The target is a cold-shock protein from Alphaproteobacteria.

Target sequence: MIQKTGKIKWFDTAKGFGFVVDDQGGADILLHANVLRDFGLSSVVENSVIVAQTVETERGQQVTKIISLDLPDAQSVQSDMQIPQGDFSALPLLAARAKWFDKTKGFGFVNVFGSSDDIFLHVEVLRAYGMAELQQGEAIAIKISDGPRGKMVVEVRPWDFAAPR

Starting binder sequence: NLSPADRRFTFREILNAFLLFVDFLNMLRPRIPPIPAEQTIEMFRAALRRVYGLDKDDVPDDRIFTQAQFDRLVEEFDRFLREYYRRNRNQ

Computed backbone of the complex, before any changes:
Amino acid sequence: MIQKTGKIKWFDTAKGFGFVVDDQGGADILLHANVLRDFGLSSVVENSVIVAQTVETERGQQVTKIISLDLPDAQSVQSDMQIPQGDFSALPLLAARAKWFDKTKGFGFVNVFGSSDDIFLHVEVLRAYGMAELQQGEAIAIKISDGPRGKMVVEVRPWDFAAPR
Amino acid sequence: NLSPADRRFTFREILNAFLLFVDFLNMLRPRIPPIPAEQTIEMFRAALRRVYGLDKDDVPDDRIFTQAQFDRLVEEFDRFLREYYRRNRNQ
């Protein structure tokens, strides 16, 4: 087993795999959805910084365990948008499920457990916390702020972040 | 477990989604003049008329739209959004 540092080249949730670009060069490293799921994620943002354990196989290198994932560095993210941060520290982290999310539309809605209220979720909030999309019914942890016409997600984390142990 | 193609939306849910989407964009883009709610409604009205020939004021809140019908409205609404930002970026 060899530890590698690299960046997510792409990850396709429908196909169930993606690749890591090795910082030291060489062939791309396969990242299977099962390994991502064992880390607590269903998706990951392109150019995320990954530290992983790998093995060499007949078909090339594969990730066996994710050690860490970090957001893309500031130079690899180009946006004229400014996600609100820091002002939400007093808000509680609530358990919720994705009602639906459509990455093509760039938004969806989530529901807090025990509530039927639809809470708006924009893709840029997901991306700011290292997720690219959500599957219907996926459990997550959220912070909610009131907007002019409804509640909006301002922070999102993987379910393991909020789940009781 | 439901396919996205099987998802259904009420008219009220679709209109609220567009209003919330624009409210969120206004929050994210402080350097561009915010789109007023009444302009969001007029963009939605125009999109609805253009794509389906429907008058917003004649559509009941509980009328059901398919995923594909919602997608078509998103595409047309996005054209109005891009025009708004194009005009206001040059100021």

All structures and outcomes here are computed predictions, not measurements, and real binding may differ.

## Mutant 1: L20F

In the starting design, L20 on the binder's first helix rests against target residues F109, F120, R149 and G150. With phenylalanine there, predicted binding is weaker. The mutant has no reliable placement on the target, perhaps because the ring is too bulky for the space leucine fills. The starting design remains the current lead.

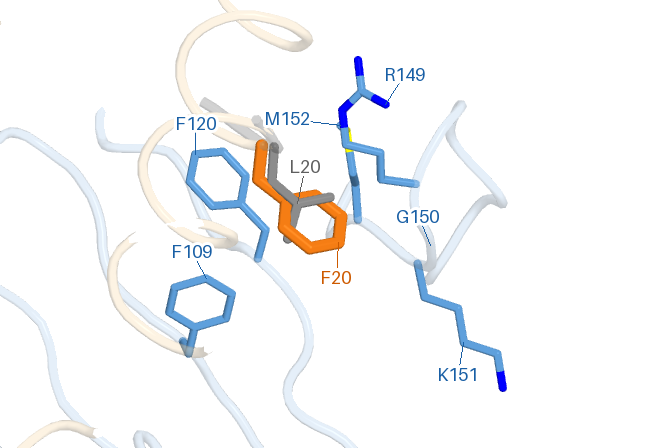
L20F, with the old side chain gray, the new one orange, and target residues including F109, F120 and R149 blue. In every panel, a dashed line is a polar contact in that particular model; the text counts only contacts that most of the models share.

## Mutant 2: R29Y

Binder R29, in the loop after helix 1, touches the target's M81. Tyrosine improves the modelled interface, and this mutant becomes the current lead. Y29 lies against both D80 and M81, so its ring may offer this target loop a broader packing surface.

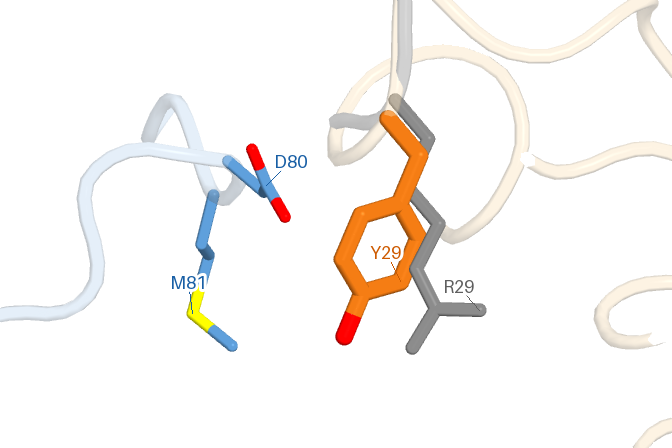
R29Y beside target D80 and M81.

## Mutant 3: F18L

F18 belongs to binder helix 1 but makes no consistent contact with the target. Predicted binding is far weaker with leucine, and the complex is poorly defined. Interface contacts do not explain this; the ring may support the binder's own fold.

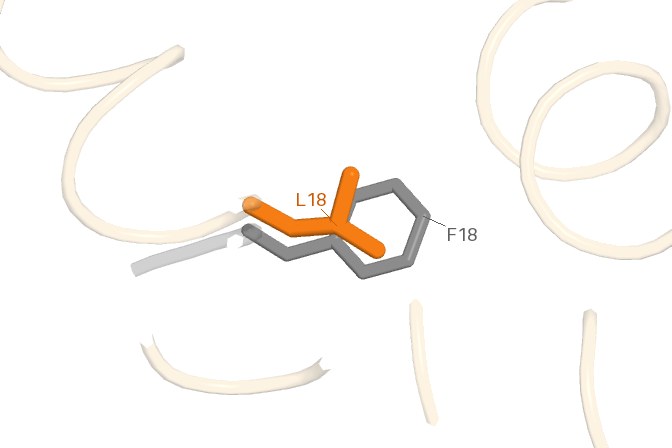
F18L, with no target residue near enough to show.

## Mutant 4: N1G+L19N+M27L+R50I

On binder helix 1, L19 touches target R149 and M27 touches target P84. The terminal N1 and helix 2's R50 have no regular target partners. The modelled interface deteriorates sharply, leaving no dependable binding mode. Asparagine is polar and a poorer helix former than leucine, but no single mutation can be blamed.

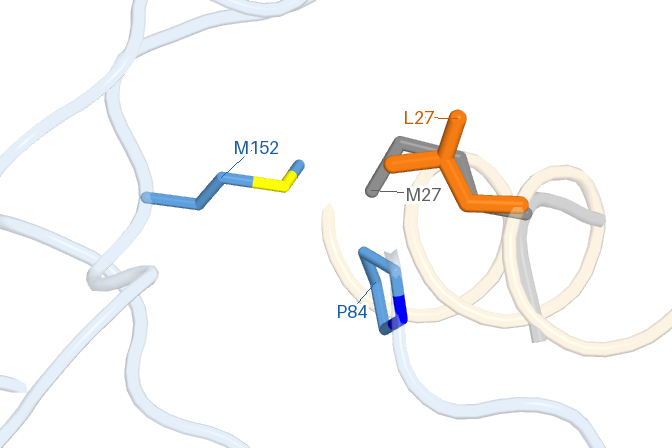
M27L near target P84 and M152.

## Mutant 5: N1G+F21H+Y29R+K56L

Binder F21, on helix 1, contacts target F107, F120 and H122, while Y29 covers target D80 and M81. Loop residues N1 and K56 have no lasting target contacts. Predicted binding is essentially unchanged, and the current lead stays.

H21 keeps both phenylalanine contacts but loses H122. R29 still touches M81 and forms a salt bridge with D80, and binder L28 reaches target E124. These gains and losses may cancel.

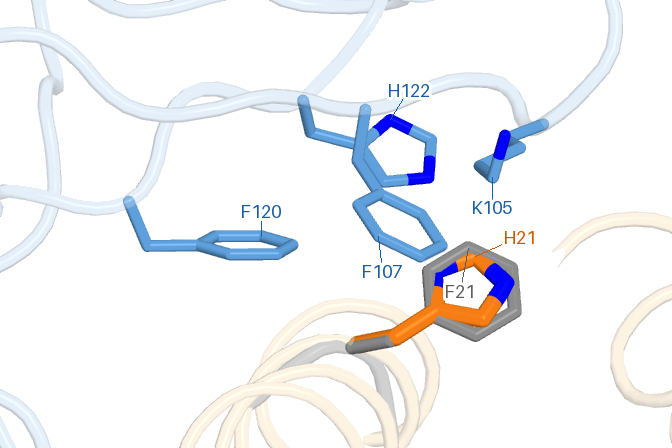
F21H among target K105, F107, F120 and H122.

## Mutant 6: F24Y

Binder F24, on helix 1, nestles among target P84, F120, H122, V125 and M152. Adding tyrosine's hydroxyl makes predicted binding much weaker, and the binder can no longer be placed with confidence. This largely nonpolar pocket probably lacks the room or the hydrogen-bond partner that a buried hydroxyl needs.

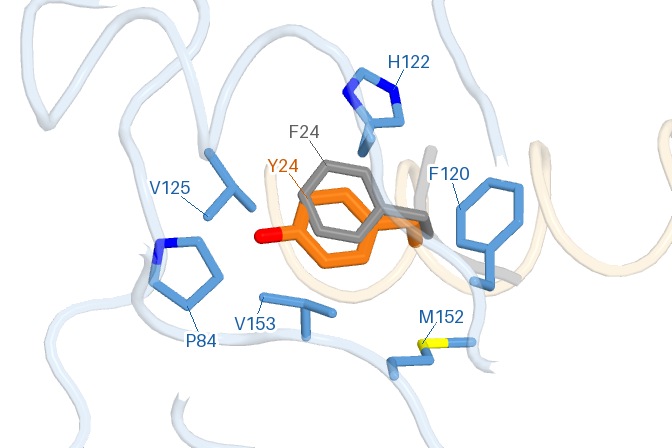
F24Y with target residues including P84, F120, H122, V125 and M152.

## Mutant 7: L20F+L28M+Y29P+F70V

Binder L20 sits against target F109, F120, R149, G150 and M152. L28, ending helix 1, touches target M81 and I83 and shares a backbone hydrogen bond with Q82, next to Y29 on target D80 and M81. On helix 3, F70 meets target W100, K105 and F107.

The modelled interface deteriorates severely, with no clear docking. L20F is already unfavorable alone; proline's rigidity and the loss of the F70 ring may add to the damage.

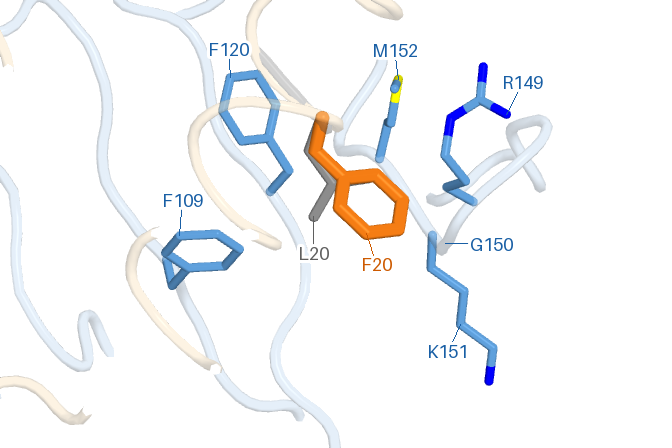
L20F overlaid on the earlier design's pose, near target F109, F120, R149 and M152.

## Mutant 8: D23E

D23, on binder helix 1, touches target P148 and forms a salt bridge with R149. Glutamate gives far weaker predicted binding and an uncertain pose. The charge is the same, so the extra methylene may misplace the carboxylate against this target loop.

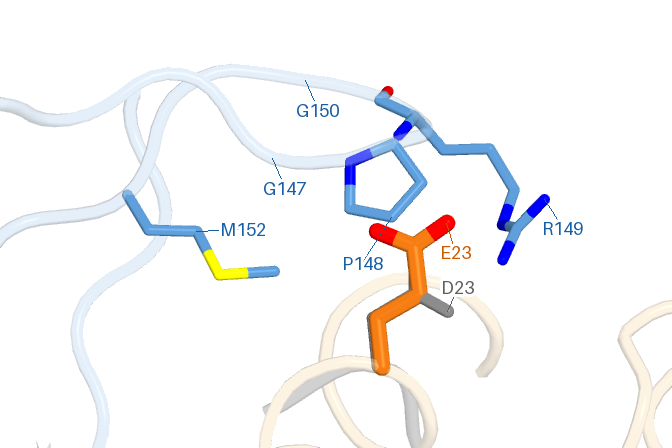
D23E superimposed on the earlier design's pose, beside target P148, R149 and M152.

## Mutant 9: F21L

The ring of binder F21 lies against target F107, F120 and H122. Predicted binding is stronger with leucine, which joins R29Y in the current lead.

L21 retains F107 and F120 and releases H122. Elsewhere, binder L28 gains target E124, and binder E13 loses its salt bridge to target K99. A smaller hydrophobic side chain may let the helix settle better, though the contacts alone do not show why.

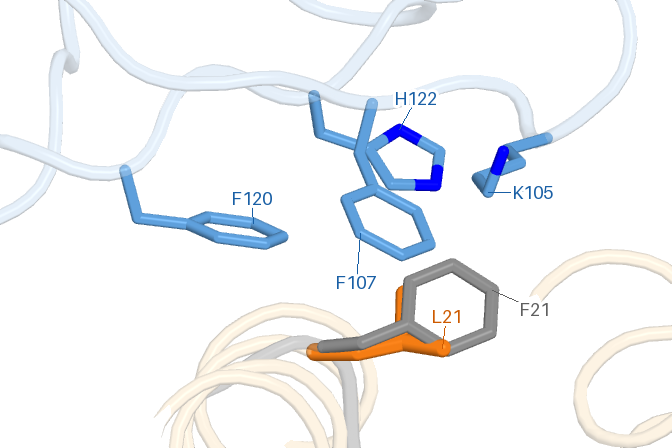
F21L facing target K105, F107, F120 and H122.

## Mutant 10: D23W+L28A+Y29R+Q67N

Binder D23 pairs with target R149 and touches P148 and M152. L28 contacts target M81, I83 and E124 and bonds to the Q82 backbone. Y29 rests on target D80 and M81, and Q67, on helix 3, hydrogen-bonds to target D102. Together the mutations improve the modelled interface, and all four enter the current lead.

W23 gives up the salt bridge and spreads over target D146, G147, G150, K151 and M152, where the glycines plausibly let a flat ring approach the backbone. A28 keeps M81 and the Q82 bond, R29 forms a salt bridge with D80, and N67 hydrogen-bonds to target K105. Binder N1, F24 and V74 also gain target Q136, I83 and F107, respectively. This mutant alone cannot apportion the credit.

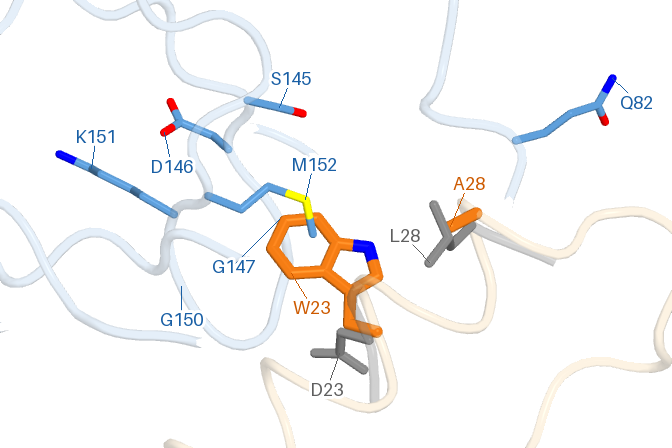
D23W and L28A with target residues including Q82, D146, G147, G150 and M152.

## Mutant 11: R7T+A17N+F24R+M27I

Binder loop residue R7 leans on target W100. Along helix 1, A17 faces target F107 and F109, F24 fills the pocket around target F120 and V125, and M27 touches target P84 and M152. Predicted binding becomes far weaker, and no trustworthy complex emerges. Putting charged arginine and polar asparagine against nonpolar surfaces is a likely cause, although neither is tested alone.

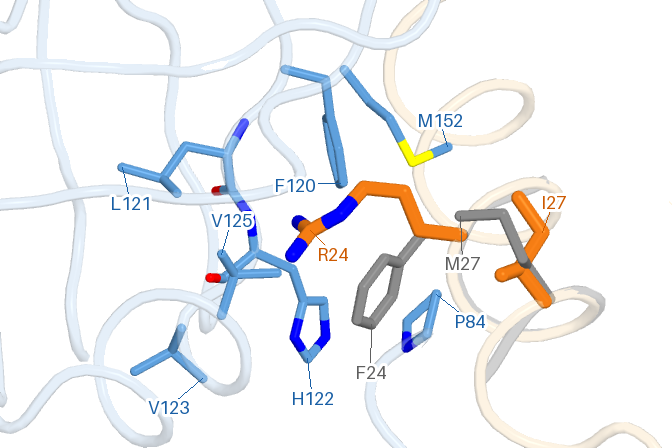
F24R and M27I laid onto the earlier design's pose, near target P84, F120, H122, V125 and M152.

## Mutant 12: A28L

Binder A28 touches target M81 and bonds to the backbone of Q82. When leucine returns, the modelled interface deteriorates, so alanine stays.

L28 keeps those contacts and adds target E124. However, binder W23 trades target G150 and K151 for P148, and binder N1 loses target Q136. The larger side chain seems to disturb how the tryptophan sits.

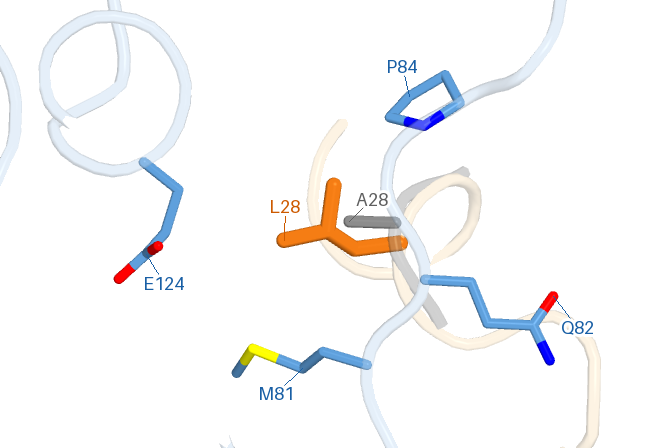
A28L beside target M81, Q82, P84 and E124.

## Mutant 13: L2S+R7W+N16W+R31Q

In the binder's loops, the L2 backbone bonds to target Q136, R7 lies on target W100, and R31 grazes target Q82. N16, on helix 1, has no stable target contact. Predicted binding holds about level, and the current lead is kept.

S2 adds a hydrogen bond to Q136, while W7 and Q31 keep their predecessors' partners. W16 reaches target F109 and D118 and bonds to the R149 backbone, but binder A17 loses target F107. Extra contacts need not bring a net gain.

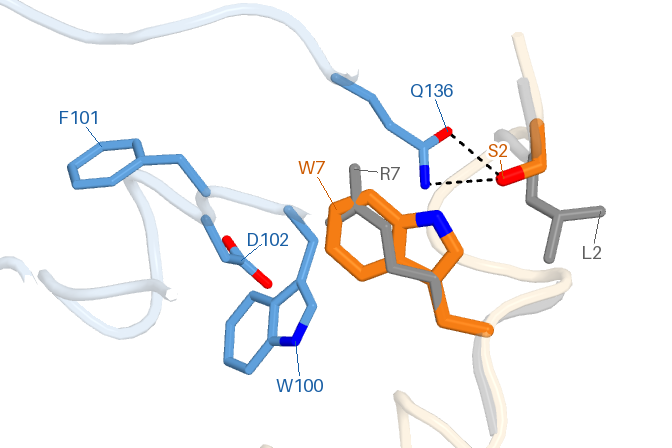
R7W and L2S with target W100, F101, D102 and Q136.

## Mutant 14: R31K

Binder R31 only brushes target Q82. Lysine leaves the modelled interface much as it was and is not carried forward. K31 makes no persistent contact, suggesting that this position contributes little.

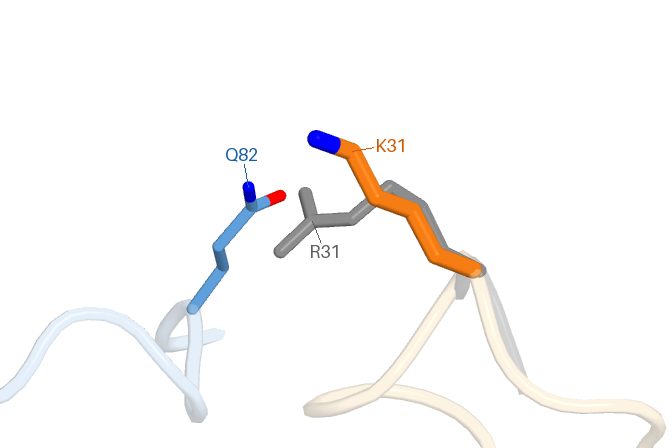
R31K near target Q82.

## Mutant 15: L2T+A17L+L21Y+F70Q

Binder A17, L21 and F70 all touch target F107, and between them cover target W100, K105, F109 and F120. The L2 backbone bonds to target Q136. The modelled interface deteriorates greatly, leaving the binder's position unresolved. Larger residues at 17 and 21 may crowd the aromatic patch while glutamine at 70 removes hydrophobic cover, but these effects cannot be separated.

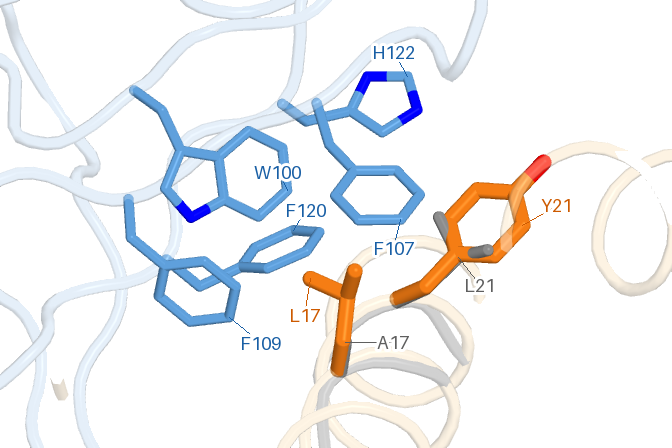
A17L and L21Y overlaid on the earlier design's pose, with target W100, F107, F109, F120 and H122.

## Mutant 16: L21H+W23D+M27L+A28L

Binder L21 contacts target F107 and F120, and W23 covers the target loop around G147 and G150. M27 meets target P84 and M152, and A28 holds target M81 and Q82. The combination gives weaker predicted binding and is set aside.

H21 keeps both phenylalanines, D23 regains the salt bridge to target R149, and L28 spreads onto target I83, P84 and E124. L27 only skims Q82 and M152, while binder F24 and V74 lose target I83 and F107, respectively. A28L is unfavorable alone, and losing the tryptophan may also matter.

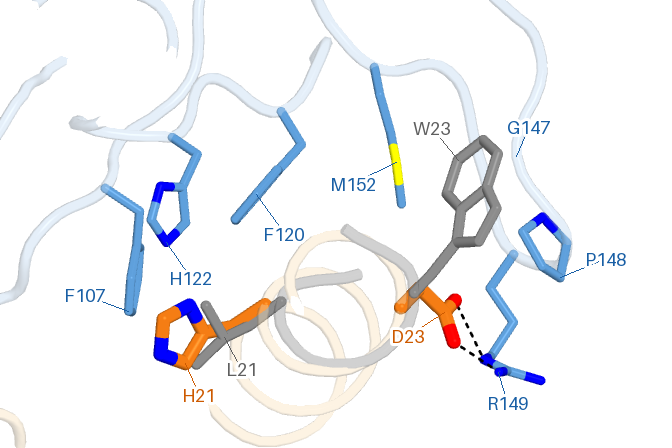
W23D and L21H with target residues including F107, F120, P148, R149 and M152.

## Mutant 17: F9R+F24L+R29E+D71Y

F9, on the binder's strand, touches target W100, and F24 occupies the pocket by target F120. Binder R29 and helix 3's D71 form salt bridges with target D80 and K105, respectively. Predicted binding is much weaker, without a credible docked arrangement. Losing aromatic packing, removing the K105 pairing and placing glutamate near the like charge of D80 could each contribute.

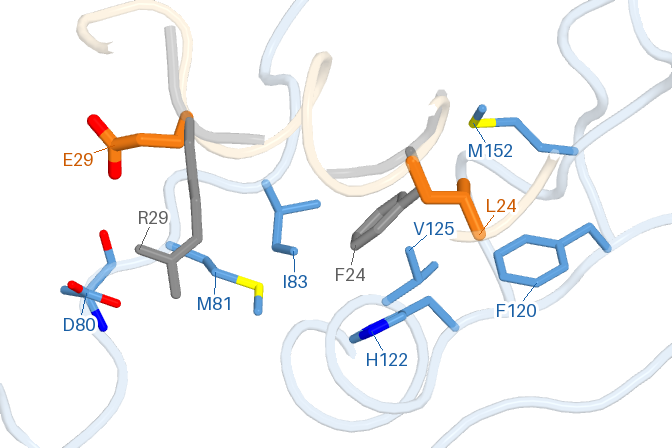
F24L and R29E superimposed on the earlier design's pose, near target D80, M81, F120, H122 and V125.

## What the predictions favor

The best design overall is mutant 10, which differs from the start by F21L+D23W+L28A+Q67N. Its predicted binding is far stronger than the starting design's, and its interface is modelled with confidence.

Final binder sequence: NLSPADRRFTFREILNAFLLLVWFLNMARPRIPPIPAEQTIEMFRAALRRVYGLDKDDVPDDRIFTNAQFDRLVEEFDRFLREYYRRNRNQ

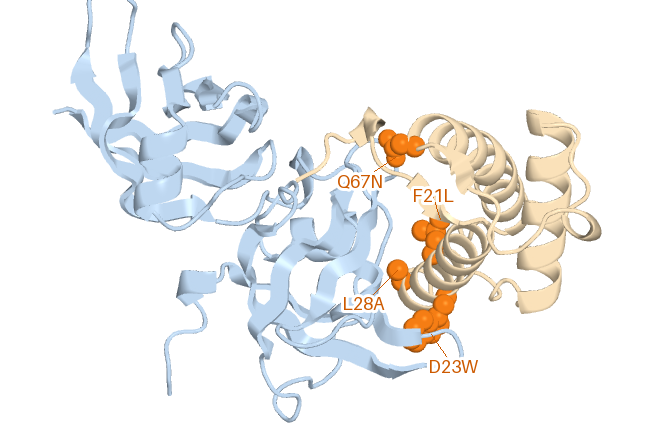
The final complex, with the target pale blue, the binder pale orange and the side chains that differ from the start as orange spheres.

The predictions favor a closely fitted hydrophobic helix across the target's F107, F109 and F120. On the binder, this means leucine in preference to phenylalanine at 20 and 21, phenylalanine at 24, and probably a small residue at 17. The best combination places W23 on the target's glycine-containing loop and a small A28 beside target M81, preserving the backbone bond to Q82.

At the edges, binder position 29 can meet target D80 with tyrosine or arginine, and tyrosine does better in the only direct comparison. Binder F9 and F70 cover target W100, while N67 and D71 engage target K105, though none of these four is tested alone. Position 31 appears tolerant.

The predictions argue against extra bulk at binder position 20, leucine at 28 alongside W23, a polar group at 24, and glutamate at 23. They also favor keeping F18, even though it has no regular contact with the target.